Student: The target is a DUF3558 domain-containing protein.

Target sequence: MGCGFGEVLDAPPVRALTGPAIPVAPVQDPLPLDSFNVDPCGVLDRAEVAALIADPPDKVKAERYSFGYDRACKWDQFRAGSLTVGIPRAATGSLEERVDQHKRDPSKFSHWRELSISGLPAVEQVGNPPAFEYNGSTLKACTVEVGVTDTELLEFRYSQVNDAKSQYWGDDRCAVALKAAEFVIGNLRGR

Starting minibinder: LKGRAMLLKVLREMRKAAREAGSPNAQDYSNYITMAKNAQTQEELEKLIYTVLDFLQSIWEHQ

This is the structural model for those sequences.
């Protein structure tokens, strides 16, 4: 059920509904990527972007972002943070491979949680170290990767710079990434 | 502008590595090098710096 009052949210967004981990292969209900591949920035509408990143949403810029992805969009709130939704380049293309990589070296992550979202297998992850510092700036991120087919994943990465906080989510970057995944999966299924 | 020289150094090193590996990422680095050279405000340059930092963290996590 969406907002009943046009473009502005009436209440803070509800957290994504997640479930217990399910097998990462085979993916039982593969997610169609056709509309994402045509227009990756169209997978979130203005109200959804506002729920995730910014108030007001007209200050967030959506950019086709190809830096390390086969297909991606980045929604950027300058000096606060950004959300990237994308298909990482094919050398590490499946969620099963990501899980296998984690099994081989779990120390690369300070947080690793396998779960399901919208009936798809997913992993919530934070790197180790959890903060990346460079030239006086600190970057913290949470990544949710969703197994959309047996050979493809869709990545949802939310990053914040320094002590920035999201309007609705504070510093709970994983909650933002999970909610982005819920929105995008729903939108791709209805298209 | 603060950070331009450092950003260009990082981008050029990453582009060299991408070219040697035959990676399609080399064009992304070339595009960002041009943007970093042409940035006229600290805000423009900082947006580029934060994008590159986010990417570096992401590739380290998945290597």
């Amino acid at each position: 059920m969406g907002c009943g009052f046009g473009e502005v949210l009436d209440a803070p967004p509800v957290r994504a509904l997640t479930g217990p981990a399910i097998p990462v292969a085979p993916v039982q209900d593969p997610l169609p990527l056709d509309s994402f591949n045509v227009d990756p920035c169209g997978v979130l509408d203005r109200a959804e972007v506002a729920a995730l990143i910014a108030d007001p949403p007209d200050k967030v810029k959506a950019e086709r972002y190809s830096f390390g992805y086969d297909r991606a969009c980045k929604w950027d709130q300058f000096r606060a943070g950004s959300l990237t939704v994308g298909i990482p380049r094919a050398a590490t293309g499946s969620l099963e491979e990501r899980v296998d990589q984690h099994k081989r070296d779990p120390s690369k992550f300070s947080h690793w949680r396998e779960l399901s979202i919208s009936g798809l297998p997913a992993v919530e992850q934070v790197g180790n170290p959890p903060a990346f510092e460079y030239n006086g700036s600190t970057l913290k991120a949470c990544t949710v990767e969703v197994g959309v087919t047996d050979t493809e994943l869709l990545e949802f990465r939310y990053s914040q710079v320094n002590d920035a906080k999201s309007q609705y989510w504070g510093d709970d970057r994983c909650a933002v990434a999970l909610k982005a995944a819920e929105f995008v999966i729903g939108n791709l299924r209805g298209r | 502008l603060k950070g331009r020289a450092m950003l260009l150094k990082v981008l050029r090193e990453m582009r060299k590595a991408a070219r040697e590996a035959g990676s399609p990422n080399a064009q992304d680095y070339s595009n960002y090098i041009t943007m970093a050279k042409n940035a006229q405000t600290q805000e423009e340059l900082e947006k580029l710096i934060y994008t590159v930092l986010d990417f570096l963290q992401s590739i380290w996590e998945h290597q």

Tutor: All structures and binding effects here come from computed models of the complex, not from measurements.

Student: Is leucine in place of the binder's Lys47 harmful or helpful to the complex?

Tutor: Neither; it is predicted to be roughly neutral, so the parent stays. Lys47, on helix 3, forms a salt bridge with target Asp76 and rests against Phe78. Leucine touches both without the charge, suggesting that this bridge is dispensable.

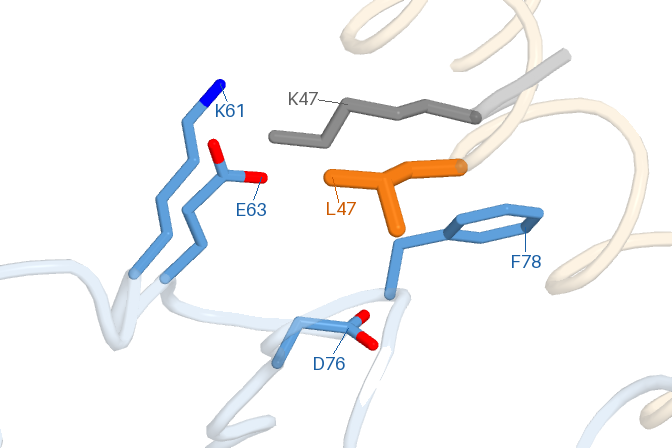
Leucine (orange) replaces binder Lys47 (gray), with target residues including Asp76 and Phe78 in blue. Throughout, dashed lines are the polar contacts of just the one model drawn; the description keeps to bonds found in a majority of the models.

Student: Suppose leucine stood in place of Phe55. Would this become a poorer binder?

Tutor: No, it is predicted to be about as good, and the parent stays. This helix 3 position loses contact with target Gly68 but keeps Phe67, which a smaller hydrophobic side chain may cover adequately.

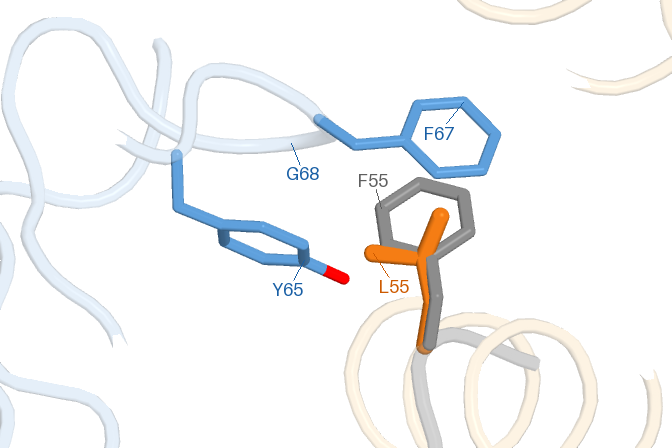
Leucine replaces binder Phe55 near target Tyr65, Phe67 and Gly68.

Student: Which direction does affinity move with methionine in place of Leu53?

Tutor: Upward, in the prediction, and this mutant becomes the parent. From helix 3, leucine reaches only target Phe132 and Tyr134. Methionine keeps both and adds Ser137, Thr138 and Leu139. Its longer, flexible chain probably fits this largely nonpolar strand surface more fully.

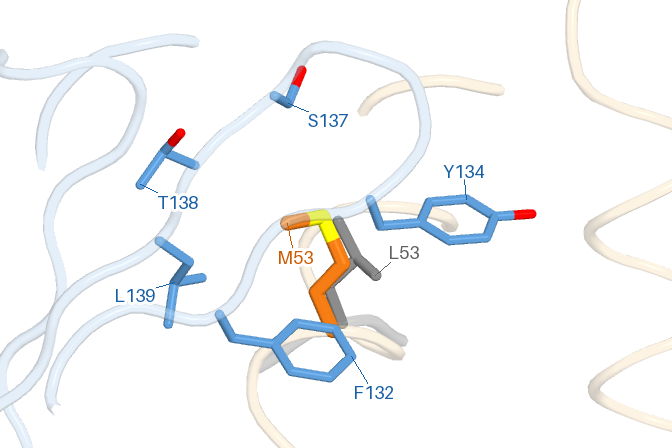
Methionine replaces binder Leu53 beside target Phe132, Tyr134, Ser137, Thr138 and Leu139.

Student: Does glutamine in place of that Met53 harm or help the complex?

Tutor: It is predicted to harm it, so methionine stays. Glutamine still meets target Phe132, Tyr134 and Leu139 and hydrogen-bonds to the target's backbone, but loses Thr138. The new bonds probably fail to repay the cost of burying a polar amide among hydrophobic groups.

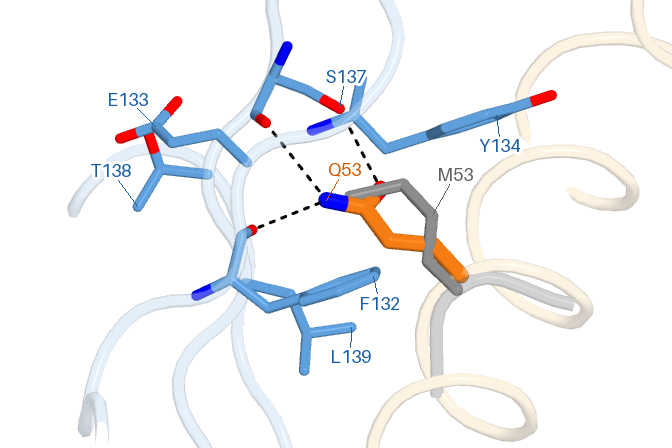
Glutamine replaces binder Met53 near target Phe132, Tyr134, Ser137 and Leu139.

Student: With valine in place of Ile59, would binding be poorer?

Tutor: No, it is predicted to be better, and this mutant is the new parent. Neither side chain makes lasting contact with the target from this spot on helix 3, and binder Leu56 loses touch with target Phe132. The contacts don't explain the gain.

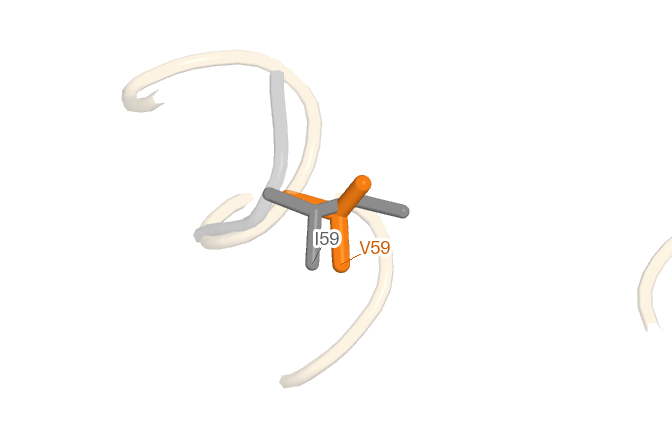
Valine replaces binder Ile59, with no target residue close enough to show.

Student: Where does affinity go with glutamate in place of Pro24?

Tutor: Downward, as modelled, so proline stays. Pro24, on helix 2, lies against target Arg89. Glutamate adds a salt bridge to that arginine but also approaches the negative target Asp70, while binder Asp54 loses its bridge to target Lys74. Repulsion and that loss may outweigh the new pairing.

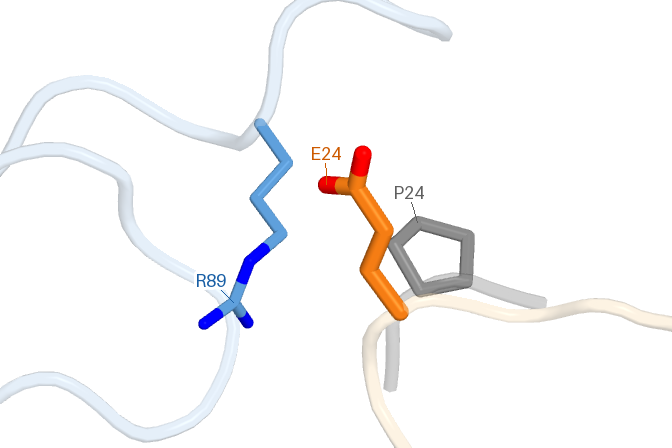
Glutamate replaces binder Pro24 beside target Arg89.

Student: Are leucine in place of Met35 and tyrosine in place of Phe55, together, harmful or helpful?

Tutor: Helpful, by a large predicted margin, and both enter the parent. On helix 2, Met35 has no stable target contact, while leucine just grazes target Phe67. Tyr55 keeps the old ring's contact with Phe67 but loses Gly68. Nearby, binder Asn31 meets Phe67 as Tyr29 leaves it, and binder Tyr32 gains a hydrogen bond to target Tyr65. The fit around this target loop may improve, but neither mutation can take the credit alone.

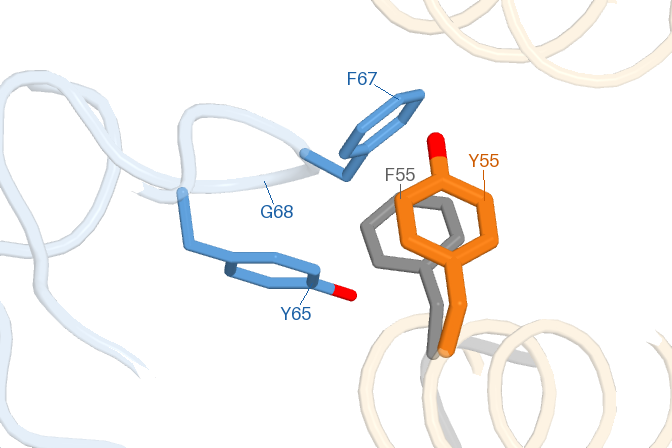
Tyrosine replaces binder Phe55 near target Tyr65, Phe67 and Gly68.

Student: Suppose methionine were in place of Tyr32. Would the binder be weaker?

Tutor: No, its expected binding is about the same, and tyrosine stays. This helix 2 position loses the hydrogen bond to target Tyr65 but still touches Phe67, as binder Leu35 and Thr51 settle against that ring. Extra nonpolar contact may offset the missing bond.

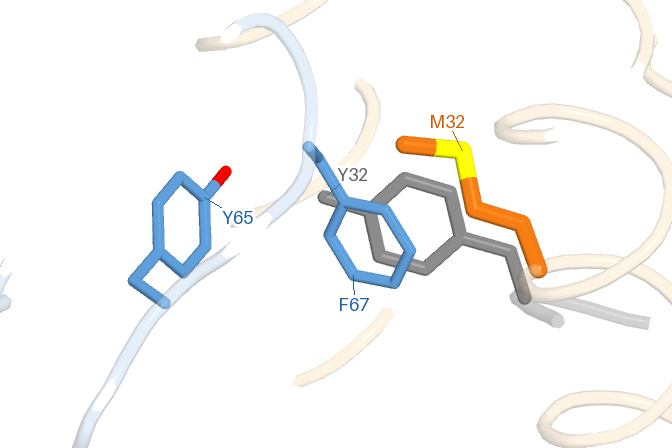
Methionine replaces binder Tyr32 beside target Tyr65 and Phe67.

Student: Which way does affinity move with tryptophan in place of Gln57?

Tutor: Downward, by prediction, so the parent is kept. Gln57, on helix 3, touches target Phe132 and hydrogen-bonds to Arg157. Tryptophan spreads across target Pro130 to Phe132 and Leu139 to Ala141, but gives up that bond. Binder Tyr50 also changes partners, and Glu46 loses its bridge to target Arg79. The bulky ring may disturb more than it adds.

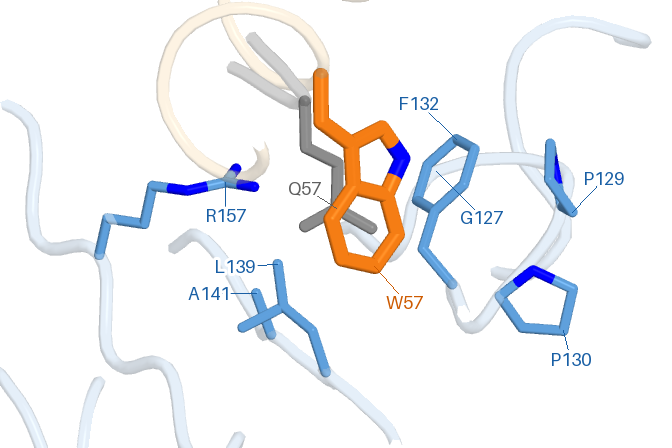
Tryptophan replaces binder Gln57 near target Pro130, Phe132, Leu139, Ala141 and Arg157.

Student: Is valine in place of Glu46 helpful or harmful?

Tutor: Neither, in the models, and glutamate stays. Valine preserves this helix 3 position's contact with target Phe78 but cannot form the salt bridge to Arg79. That bridge may add little, as is common where water competes for the charges.

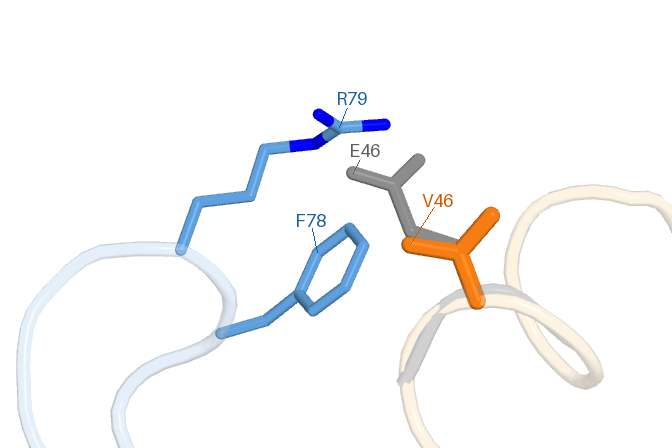
Valine replaces binder Glu46 beside target Phe78 and Arg79.

Student: Would valine in place of Leu45 make a poorer binder?

Tutor: No, it is predicted to do about as well, and the parent stands. Neither residue steadily engages the target from this helix 3 position, which may be why shortening it matters little.

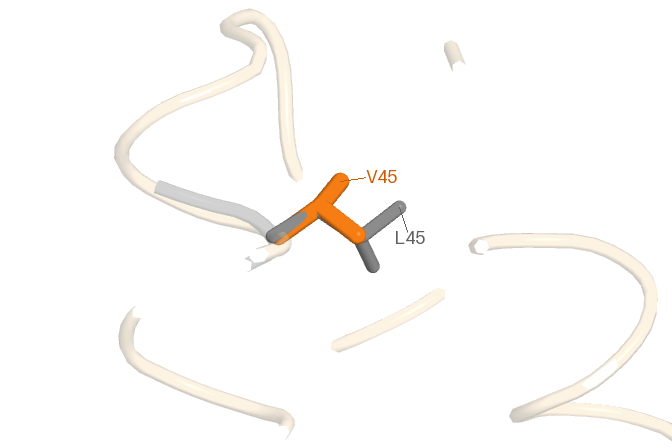
Valine replaces binder Leu45, with no target residue near enough to draw.

Student: In which direction does aspartate in place of Pro24 shift affinity?

Tutor: Neither; predicted affinity stays put, and proline remains. Aspartate only brushes target Arg89, where proline rests against it. Being shorter than glutamate, it may avoid repulsion from target Asp70, so negative charge alone doesn't seem to be the problem here.

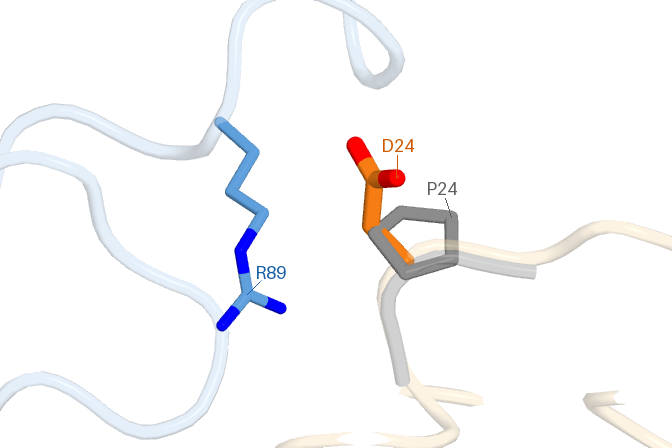
Aspartate replaces binder Pro24 near target Arg89.

Student: Does serine in place of Lys47 hurt or help?

Tutor: It is computed to be roughly neutral, so lysine stays. Both touch target Phe78, though binder Tyr50 loses its contact with that ring. Taken with the leucine mutant, this suggests that position 47 needs neither length nor charge.

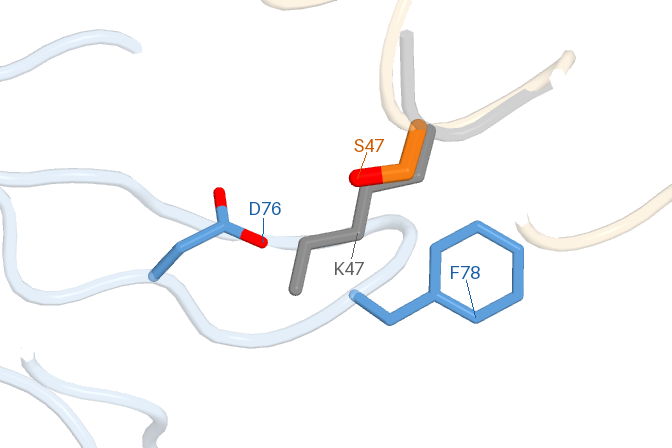
Serine replaces binder Lys47 near target Asp76 and Phe78.

Student: Suppose aspartate were in place of Asn25. Would binding suffer?

Tutor: Yes, it is predicted to be far poorer, and asparagine stays. Its hydrogen bond from helix 2 to target Arg89 becomes a salt bridge. However, binder Asn31 leaves target Phe67, Tyr32 loses its bond to target Tyr65, and Ser58 leaves target Arg157. Binder Asp28 already pairs with Arg89 in the parent, so a second acid may unsettle the helix's placement.

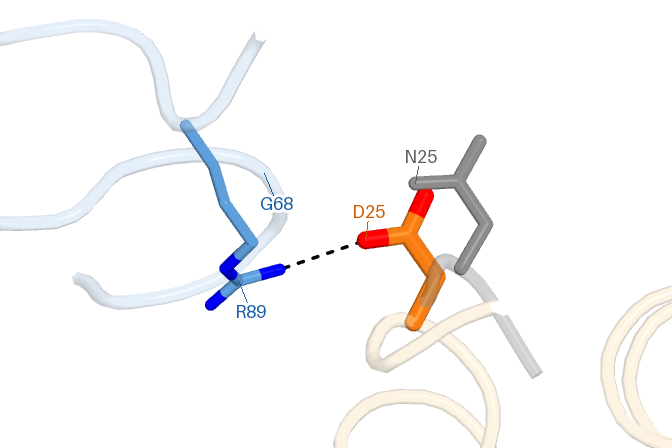
Aspartate replaces binder Asn25 near target Gly68 and Arg89.

Student: Where does affinity move with isoleucine in place of Glu46 and valine in place of Thr51?

Tutor: Nowhere much, as predicted, so neither is carried forward. On helix 3, isoleucine loses glutamate's contacts with target Phe78 and Arg79, while valine sits against target Tyr65, which threonine only skims. The effects may cancel, or both may be small.

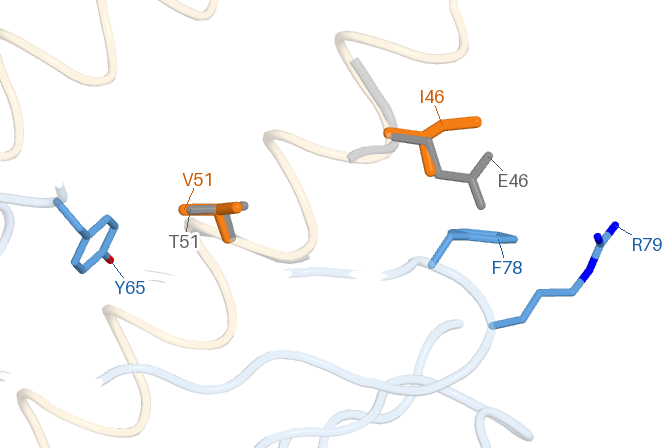
Isoleucine and valine replace binder Glu46 and Thr51 near target Tyr65, Phe78 and Arg79.

Student: Which design ranks best overall?

Tutor: The one carrying Leu35, Met53, Tyr55 and Val59. It is predicted to bind far better than the start, with a confidently modelled interface.

Its sequence: LKGRAMLLKVLREMRKAAREAGSPNAQDYSNYITLAKNAQTQEELEKLIYTVMDYLQSVWEHQ

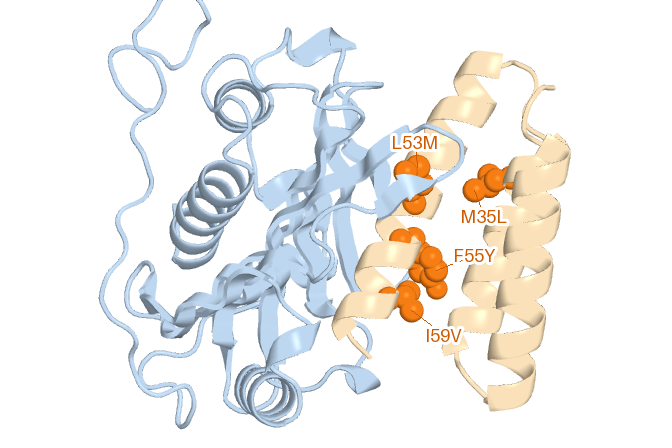
The whole final complex shows the target in pale blue and the binder in pale orange, with side chains that differ from the start as orange spheres.

Student: What does this target want from a binder?

Tutor: The predictions favor a flexible hydrophobic side chain at binder position 53, with methionine covering target Phe132, Tyr134 and Leu139. Around target Phe67, they favor Leu35 and Tyr55 together, with tyrosine or methionine at 32. They also prefer valine at 59, for no evident reason.

Among polar contacts, they favor neutral amides: Asn25 facing target Arg89, and Gln57 facing target Arg157. Binder Asp28, Asp54 and Glu61 pair with the target's positive charges, though no mutant tests them. Positions 45, 46 and 47 appear tolerant.

The models argue against glutamine at 53, tryptophan at 57, glutamate at 24 and especially aspartate at 25. Each makes new interactions yet lowers predicted binding, so an added contact has to be weighed against what it displaces.